The target is a bacterial Fido domain-containing protein.

Target sequence: MNNLINWTNEQLERKEIHPILLVSHFVYEFLSIHPFQDGNGRLSRLLTTLLLLQNEYLFVQYVSFENLIEKSKKEYYRALIDGQKNRNNENENIAGWIIYFLDRLKELTEKLDKKYKSLEEKRNYLSPRQKKIKEYVKDNQPVKFSDIANNFKEINKNTLKKDLQYMKRDKEIKALGERKGTVYIVDDENVLN

Starting minibinder: GPEKVTPEELEGYAELLRIAQREVGRPNEAFVEKVKRAAVEANMSLEDAKTLFRVMIAQVLNQ

Computed backbone of the complex, before any changes:
Amino acid sequence: MNNLINWTNEQLERKEIHPILLVSHFVYEFLSIHPFQDGNGRLSRLLTTLLLLQNEYLFVQYVSFENLIEKSKKEYYRALIDGQKNRNNENENIAGWIIYFLDRLKELTEKLDKKYKSLEEKRNYLSPRQKKIKEYVKDNQPVKFSDIANNFKEINKNTLKKDLQYMKRDKEIKALGERKGTVYIVDDENVLN
Amino acid sequence: GPEKVTPEELEGYAELLRIAQREVGRPNEAFVEKVKRAAVEANMSLEDAKTLFRVMIAQVLNQ
Repeated sequence: MNNLINWTNEQLERKEIHPILLVSHFVYEFLSIHPFQDGNGRLSRLLTTLLLLQNEYLFVQYVSFENLIEKSKKEYYRALIDGQKNRNNENENIAGWIIYFLDRLKELTEKLDKKYKSLEEKRNYLSPRQKKIKEYVKDNQPVKFSDIANNFKEINKNTLKKDLQYMKRDKEIKALGERKGTVYIVDDENVLN
Repeated sequence: GPEKVTPEELEGYAELLRIAQREVGRPNEAFVEKVKRAAVEANMSLEDAKTLFRVMIAQVLNQ
């Protein structure tokens, strides 16, 4: 694990190989090592997002790359297994994996283009009060209703509940969890704002 | 109902958040524990926990 991370960082600094190819290679090697028994695929996909962000592919914070992989899981495993088939010999070929990975990045950029065009057409319809609530959520997330209510004591609690329900419906914020423990975050599909 | 996130899965996601913090040079264990506690207190499904940590990691990296 640490040797793979160190090697990848050294190659990124040398700038002899395109960062996307290095990230694709890192994920392939990470999955081939099998360092965690459960959740290994999920951890590798989150690490992919982190590495892409570190290498100036900041658009991945706006659309779920992990979700794109989940939707193409058969192709994911086929590409991985085909590369790993000859892992311990001279015939190892990860081209299929690299192509799968680049196709997912292309799909991601296409989703970003759609979202950007949709957001341009929709102007933000939040009231001034609701914009302040969203700003507070963004700065303090994850936050409970009680925290929001305490910061906005001038707003009637029923009004605040209606504001949050409206903002959820319009995908400005998202509620996670259940009952009294429910917390609010800015909706990850609207991170482009 | 939706499958609830396990303590082992939460710790895995928390480790990714710690990695993100270290990469930007701003370690903050209190925040990691706050996010883990929020997931536990909200009785989060695996999907909700994944969304939470993805947004928190993105927030750290965007700062």

All structures and binding outcomes here are computed predictions, and none has been measured in an experiment.

## Y13I and A38M

Binder Y13, in helix 1, rests on target L46, and binder A38, in helix 2, only grazes target P142 and V183. The variant is predicted to bind about as tightly as the start, which remains the baseline. M38 packs against P142 and V183, while I13 has no lasting contact, so gain and loss may cancel.

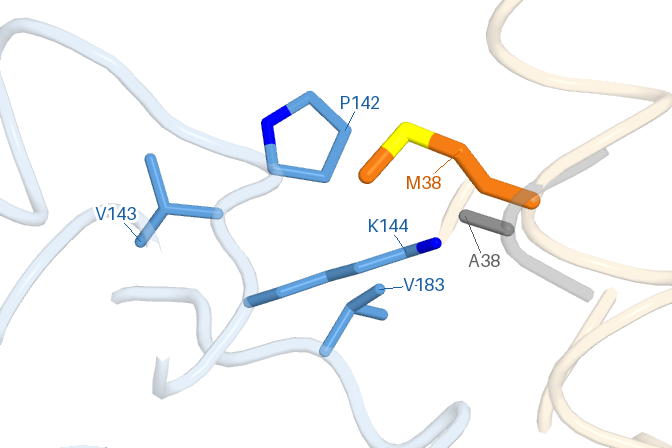
A38M beside target P142 and V183, with the old side chain gray, the new one orange and target residues blue. Dashes in these pictures mark polar contacts in a single prediction; the text counts only contacts that most of the models share.

## A42H and K50N

A42, in helix 2, packs on target G177 and G181 and shares a backbone hydrogen bond with target E178. K50, in helix 3, lies against target R42 and forms a salt bridge with target E66. Predicted binding is far weaker, with no reliable pose. Histidine may crowd the target's loop, and asparagine gives up the salt bridge.

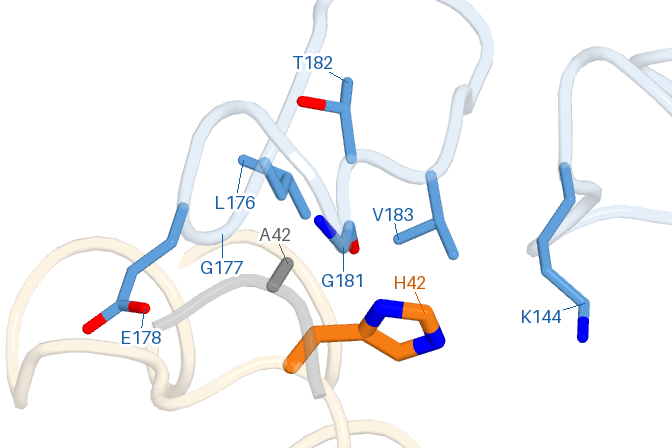
A42H beside target G177, E178 and G181.

## E41K and D48P

E41, in helix 2, pairs with target K144. D48, in helix 3, packs on target L176 and hydrogen-bonds to the backbone of target G177. The pair is predicted to bind much more weakly and cannot be placed with confidence. Lysine would face a like charge, and proline could both lose the hydrogen bond and distort the helix.

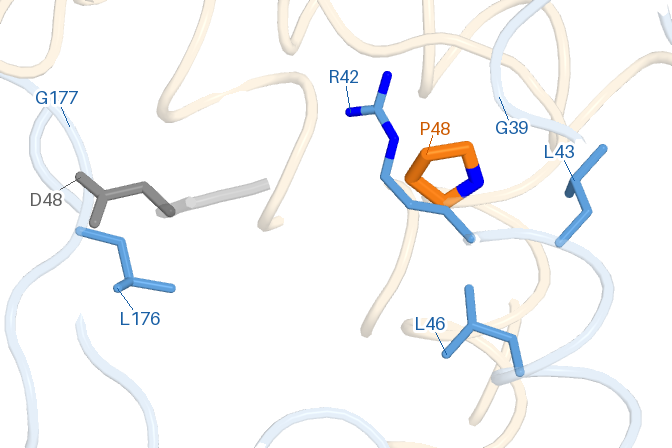
D48P near target L176 and G177, overlaid on the earlier pose.

## D48Q and Q59Y

D48 holds target L176 and G177, while Q59, further along helix 3, hydrogen-bonds to target Q141. Binding is predicted to be far weaker, and no dependable pose emerges. Both swaps probably upset hydrogen bonds that need a side chain of the right length and shape.

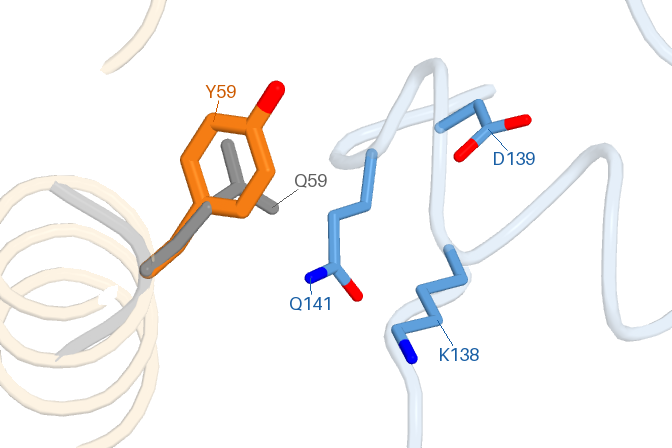
Q59Y near target Q141, overlaid on the earlier pose.

## E8N and K50R

E8, in helix 1, has no stable contact, and K50 touches target R42 and E66. Predicted binding is essentially unchanged, so the baseline stays. N8 remains free, and R50 keeps the packing on R42 without the E66 salt bridge, suggesting that this bridge matters little.

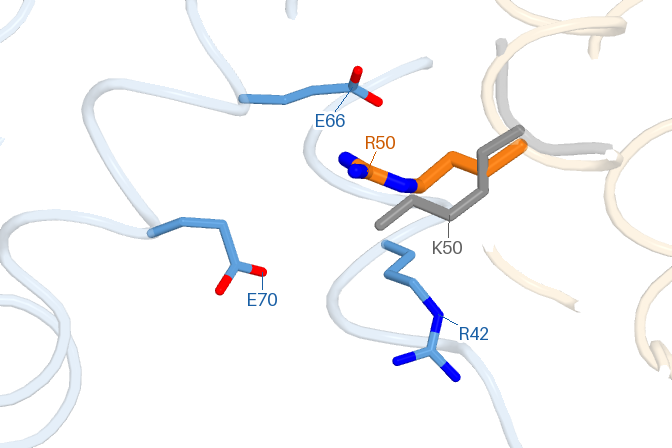
K50R beside target R42 and E66.

## L16R and A42G

L16, in helix 1, packs on target L43, L46 and L47, and A42 sits against target G177, E178 and G181. This variant is predicted to bind more tightly and becomes the baseline.

The pose shifts. R16 has no steady partner, and binder I19 and E23 release target L50 and Q54. G42 keeps the backbone bond to E178, and binder M44 gains packing on G177. Glycine may let the target's loop settle closer, while arginine may discourage helix 1 from lying on the leucines, but their effects cannot be separated.

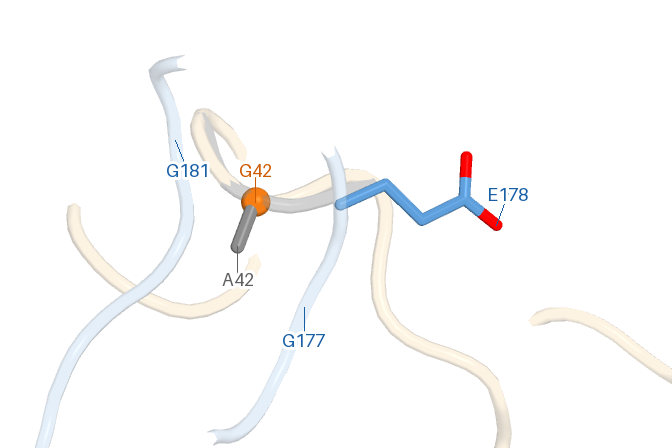
A42G beside target G177, E178 and G181, with the old binder overlaid on the new pose.

## F31K and D48T

F31, in helix 2, brushes target Q141 and P142, and D48 contacts target L176 and G177. The variant is predicted to bind more weakly than the baseline. In a shifted pose, K31 hydrogen-bonds to the Q141 backbone, and binder K34 and Q59 gain bonds to the target's backbone too. T48 keeps L176 but loses the G177 bond, and binder K4 loses its salt bridge to target E178. These losses may outweigh the gains.

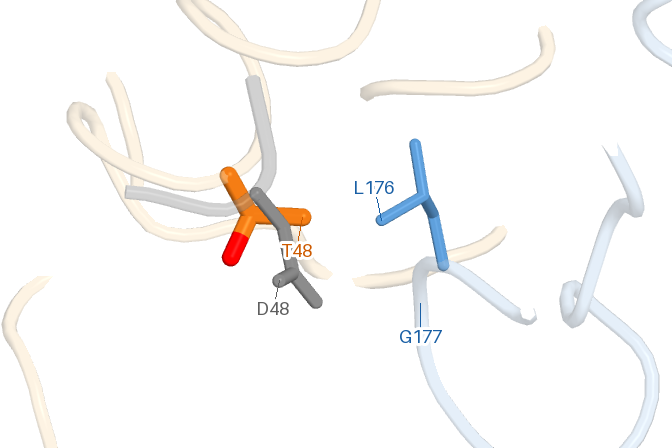
D48T beside target L176 and G177.

## E33Q and K36I

Both E33 and K36 lie in helix 2 with no lasting hold on the target. Tighter binding is predicted, and both swaps join the baseline. Neither new residue engages the target, though binder R54 gains a salt bridge to target E189. The effect is probably indirect, perhaps through the binder's own fold.

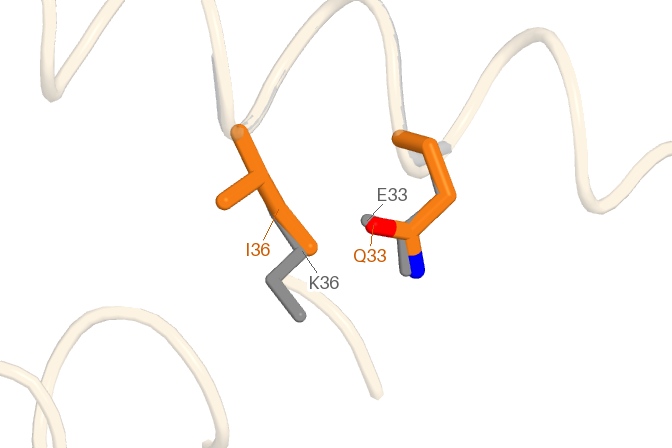
E33Q and K36I, with the old binder overlaid on the new pose and no target residue close enough to draw.

## K50F and T51S

In helix 3, K50 now has no steady contact, while T51 packs on target L176. The modelled binding is much weaker, without a trustworthy pose. Serine lacks a methyl group that may support the L176 packing, and phenylalanine may sit poorly near the target's charged residues.

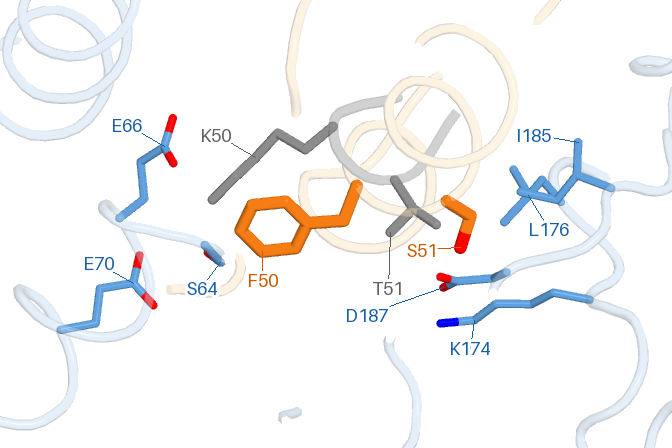
K50F and T51S near target E66, E70 and L176, overlaid on the earlier pose.

## G42W and R54I

G42 makes the backbone bond to target E178, and R54, in helix 3, forms salt bridges with target D187 and E189. Together the swaps are predicted to bind far more weakly, leaving the pose uncertain. Tryptophan is probably too large for this close approach, and isoleucine cannot pair with acidic residues.

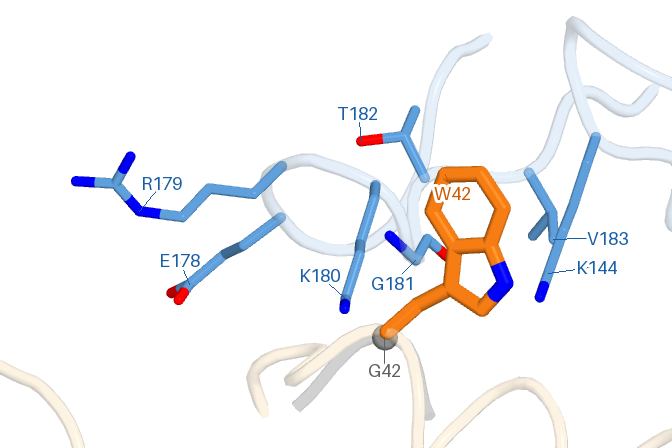
G42W near target E178 and G181, overlaid on the earlier pose.

## R16V and L61F

Neither R16 in helix 1 nor L61 in helix 3 holds the target steadily. Predicted binding weakens sharply. The pose shifts, with V16 packing on target L47 and L50, and F61 on target L50, L53 and Q54. Binder R54 loses its salt bridges, binder V55 leaves target D187, and binder E9 comes near the like-charged target D38. The new hydrophobic contacts seem to draw the binder into a poorer position.

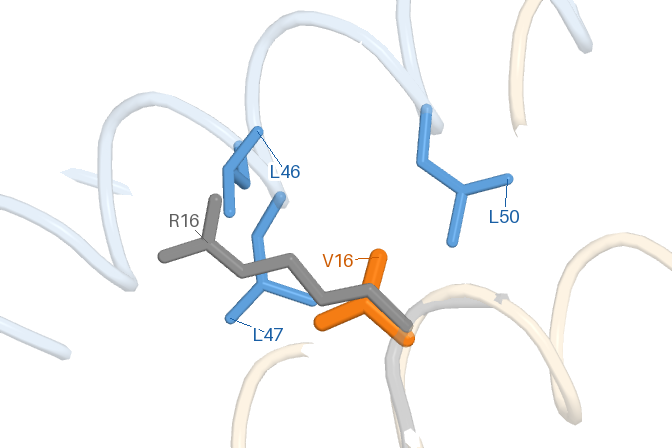
R16V near target L46, L47 and L50, with the old binder overlaid on the new pose.

## R16V and G42A

R16 has no regular partner, and G42 bonds to the backbone of target E178. This combination is predicted to bind much more weakly. V16 finds no stable contact. A42 keeps the bond and packs on target G177 and G181, but binder M44 loses G177, and binder R54 and V55 lose target D187. Even a methyl group may hold the loop too far away, though valine could also contribute.

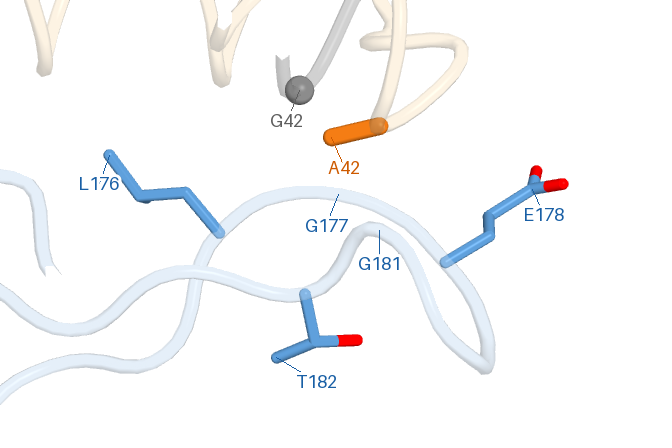
G42A beside target G177, E178 and G181.

## R16L and A58N

R16 and A58, the latter in helix 3, both lack steady contacts. The prediction is for far weaker binding. The pose moves, L16 does not recover its original packing, N58 just grazes target N190, and binder R54 loses target E189. These small contact changes hardly explain so large a drop.

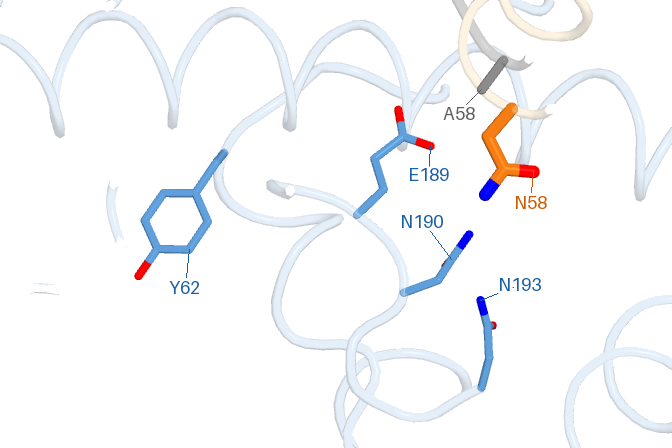
A58N near target E189 and N190.

## E23P and A58L

E23 in helix 1 and A58 in helix 3 make no lasting contacts in the baseline. The variant is predicted to bind far more weakly, and its placement is unreliable. Proline may break helix 1, or leucine may be too bulky at position 58.

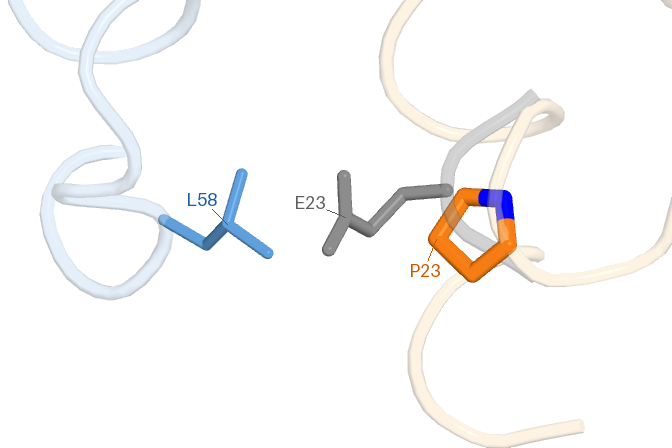
E23P near target L58, overlaid on the earlier pose.

## Y13F and S45T

Y13, in helix 1, no longer has a stable contact, and S45, in the loop before helix 3, has none either. The pair is predicted to bind more tightly and is carried into the baseline. Neither F13 nor T45 gains a steady partner, so contacts do not explain the improvement.

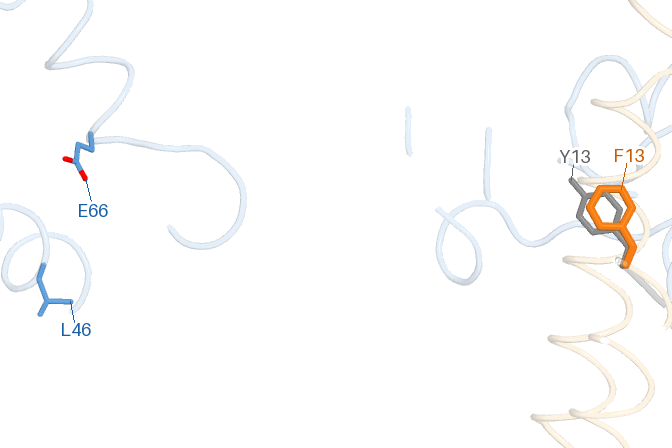
Y13F near target L46 and E66.

## E41Q and L52V

E41 forms a salt bridge with target K144, and L52, in helix 3, packs on target P142 and L176. Much weaker binding is predicted, with no convincing pose. Glutamine removes the charge, and the shorter valine may leave a gap in the hydrophobic contact.

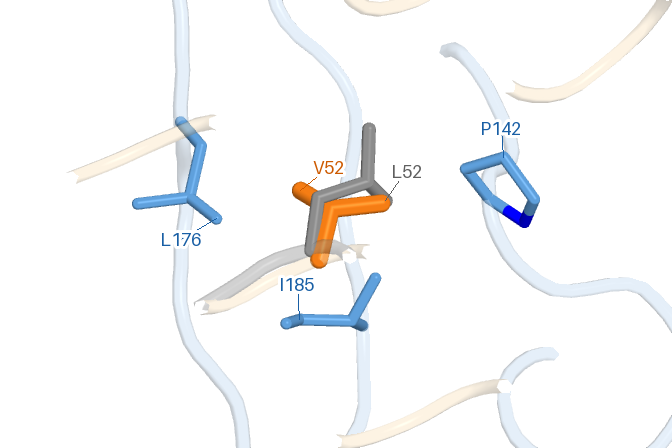
L52V beside target P142, L176 and I185.

## K34R and G42N

K34, in helix 2, hydrogen-bonds to the backbone of target N140, and G42 to that of target E178. The variant is predicted to bind far more weakly and has no well-defined pose. Asparagine may crowd the loop, as other side chains here seem to, though arginine could also disturb the N140 bond.

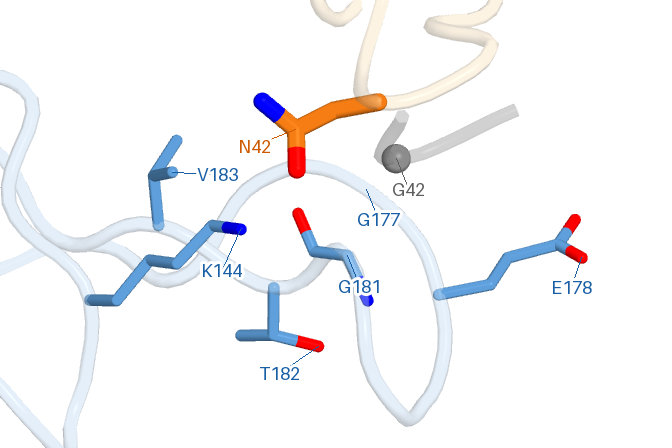
G42N beside target G177, E178 and G181.

## What the target wants

The best design carries Y13F, L16R, E33Q, K36I, A42G and S45T. It is predicted to bind far more tightly than the start, with a confidently modelled interface.

Final sequence: GPEKVTPEELEGFAERLRIAQREVGRPNEAFVQKVIRAAVEGNMTLEDAKTLFRVMIAQVLNQ

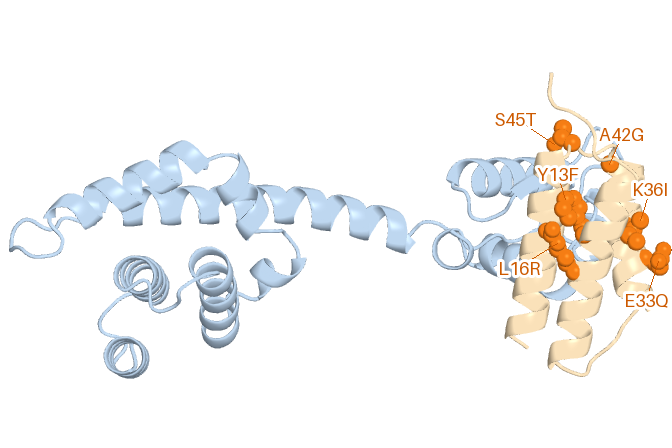
The final complex, with the target pale blue, the binder pale orange and side chains that differ from the start as orange spheres.

The predictions favor an interface built on binder helices 2 and 3 and the loop between them. Binder A38, M44, T51, L52 and V55 supply small to medium side chains that cover target P142, L176, V183 and I185, and binder M56 packs on target Q141.

Around this patch, the predictions favor glycine at binder position 42 against the target's E178 backbone, an acidic E41 facing target K144, and D48 bonding to target G177. Binder K4 and N43 also hold target E178, while K34 and Q59 hydrogen-bond to target N140 and Q141.

Since swaps came in pairs, individual preferences are inferences. The predictions argue against side chains at binder position 42, shortening T51 or L52, replacing E41, D48 or R54, and placing proline in helices. They also favor keeping R16 over hydrophobic residues there, even though the target's leucines around L46 and L50 offer extra packing.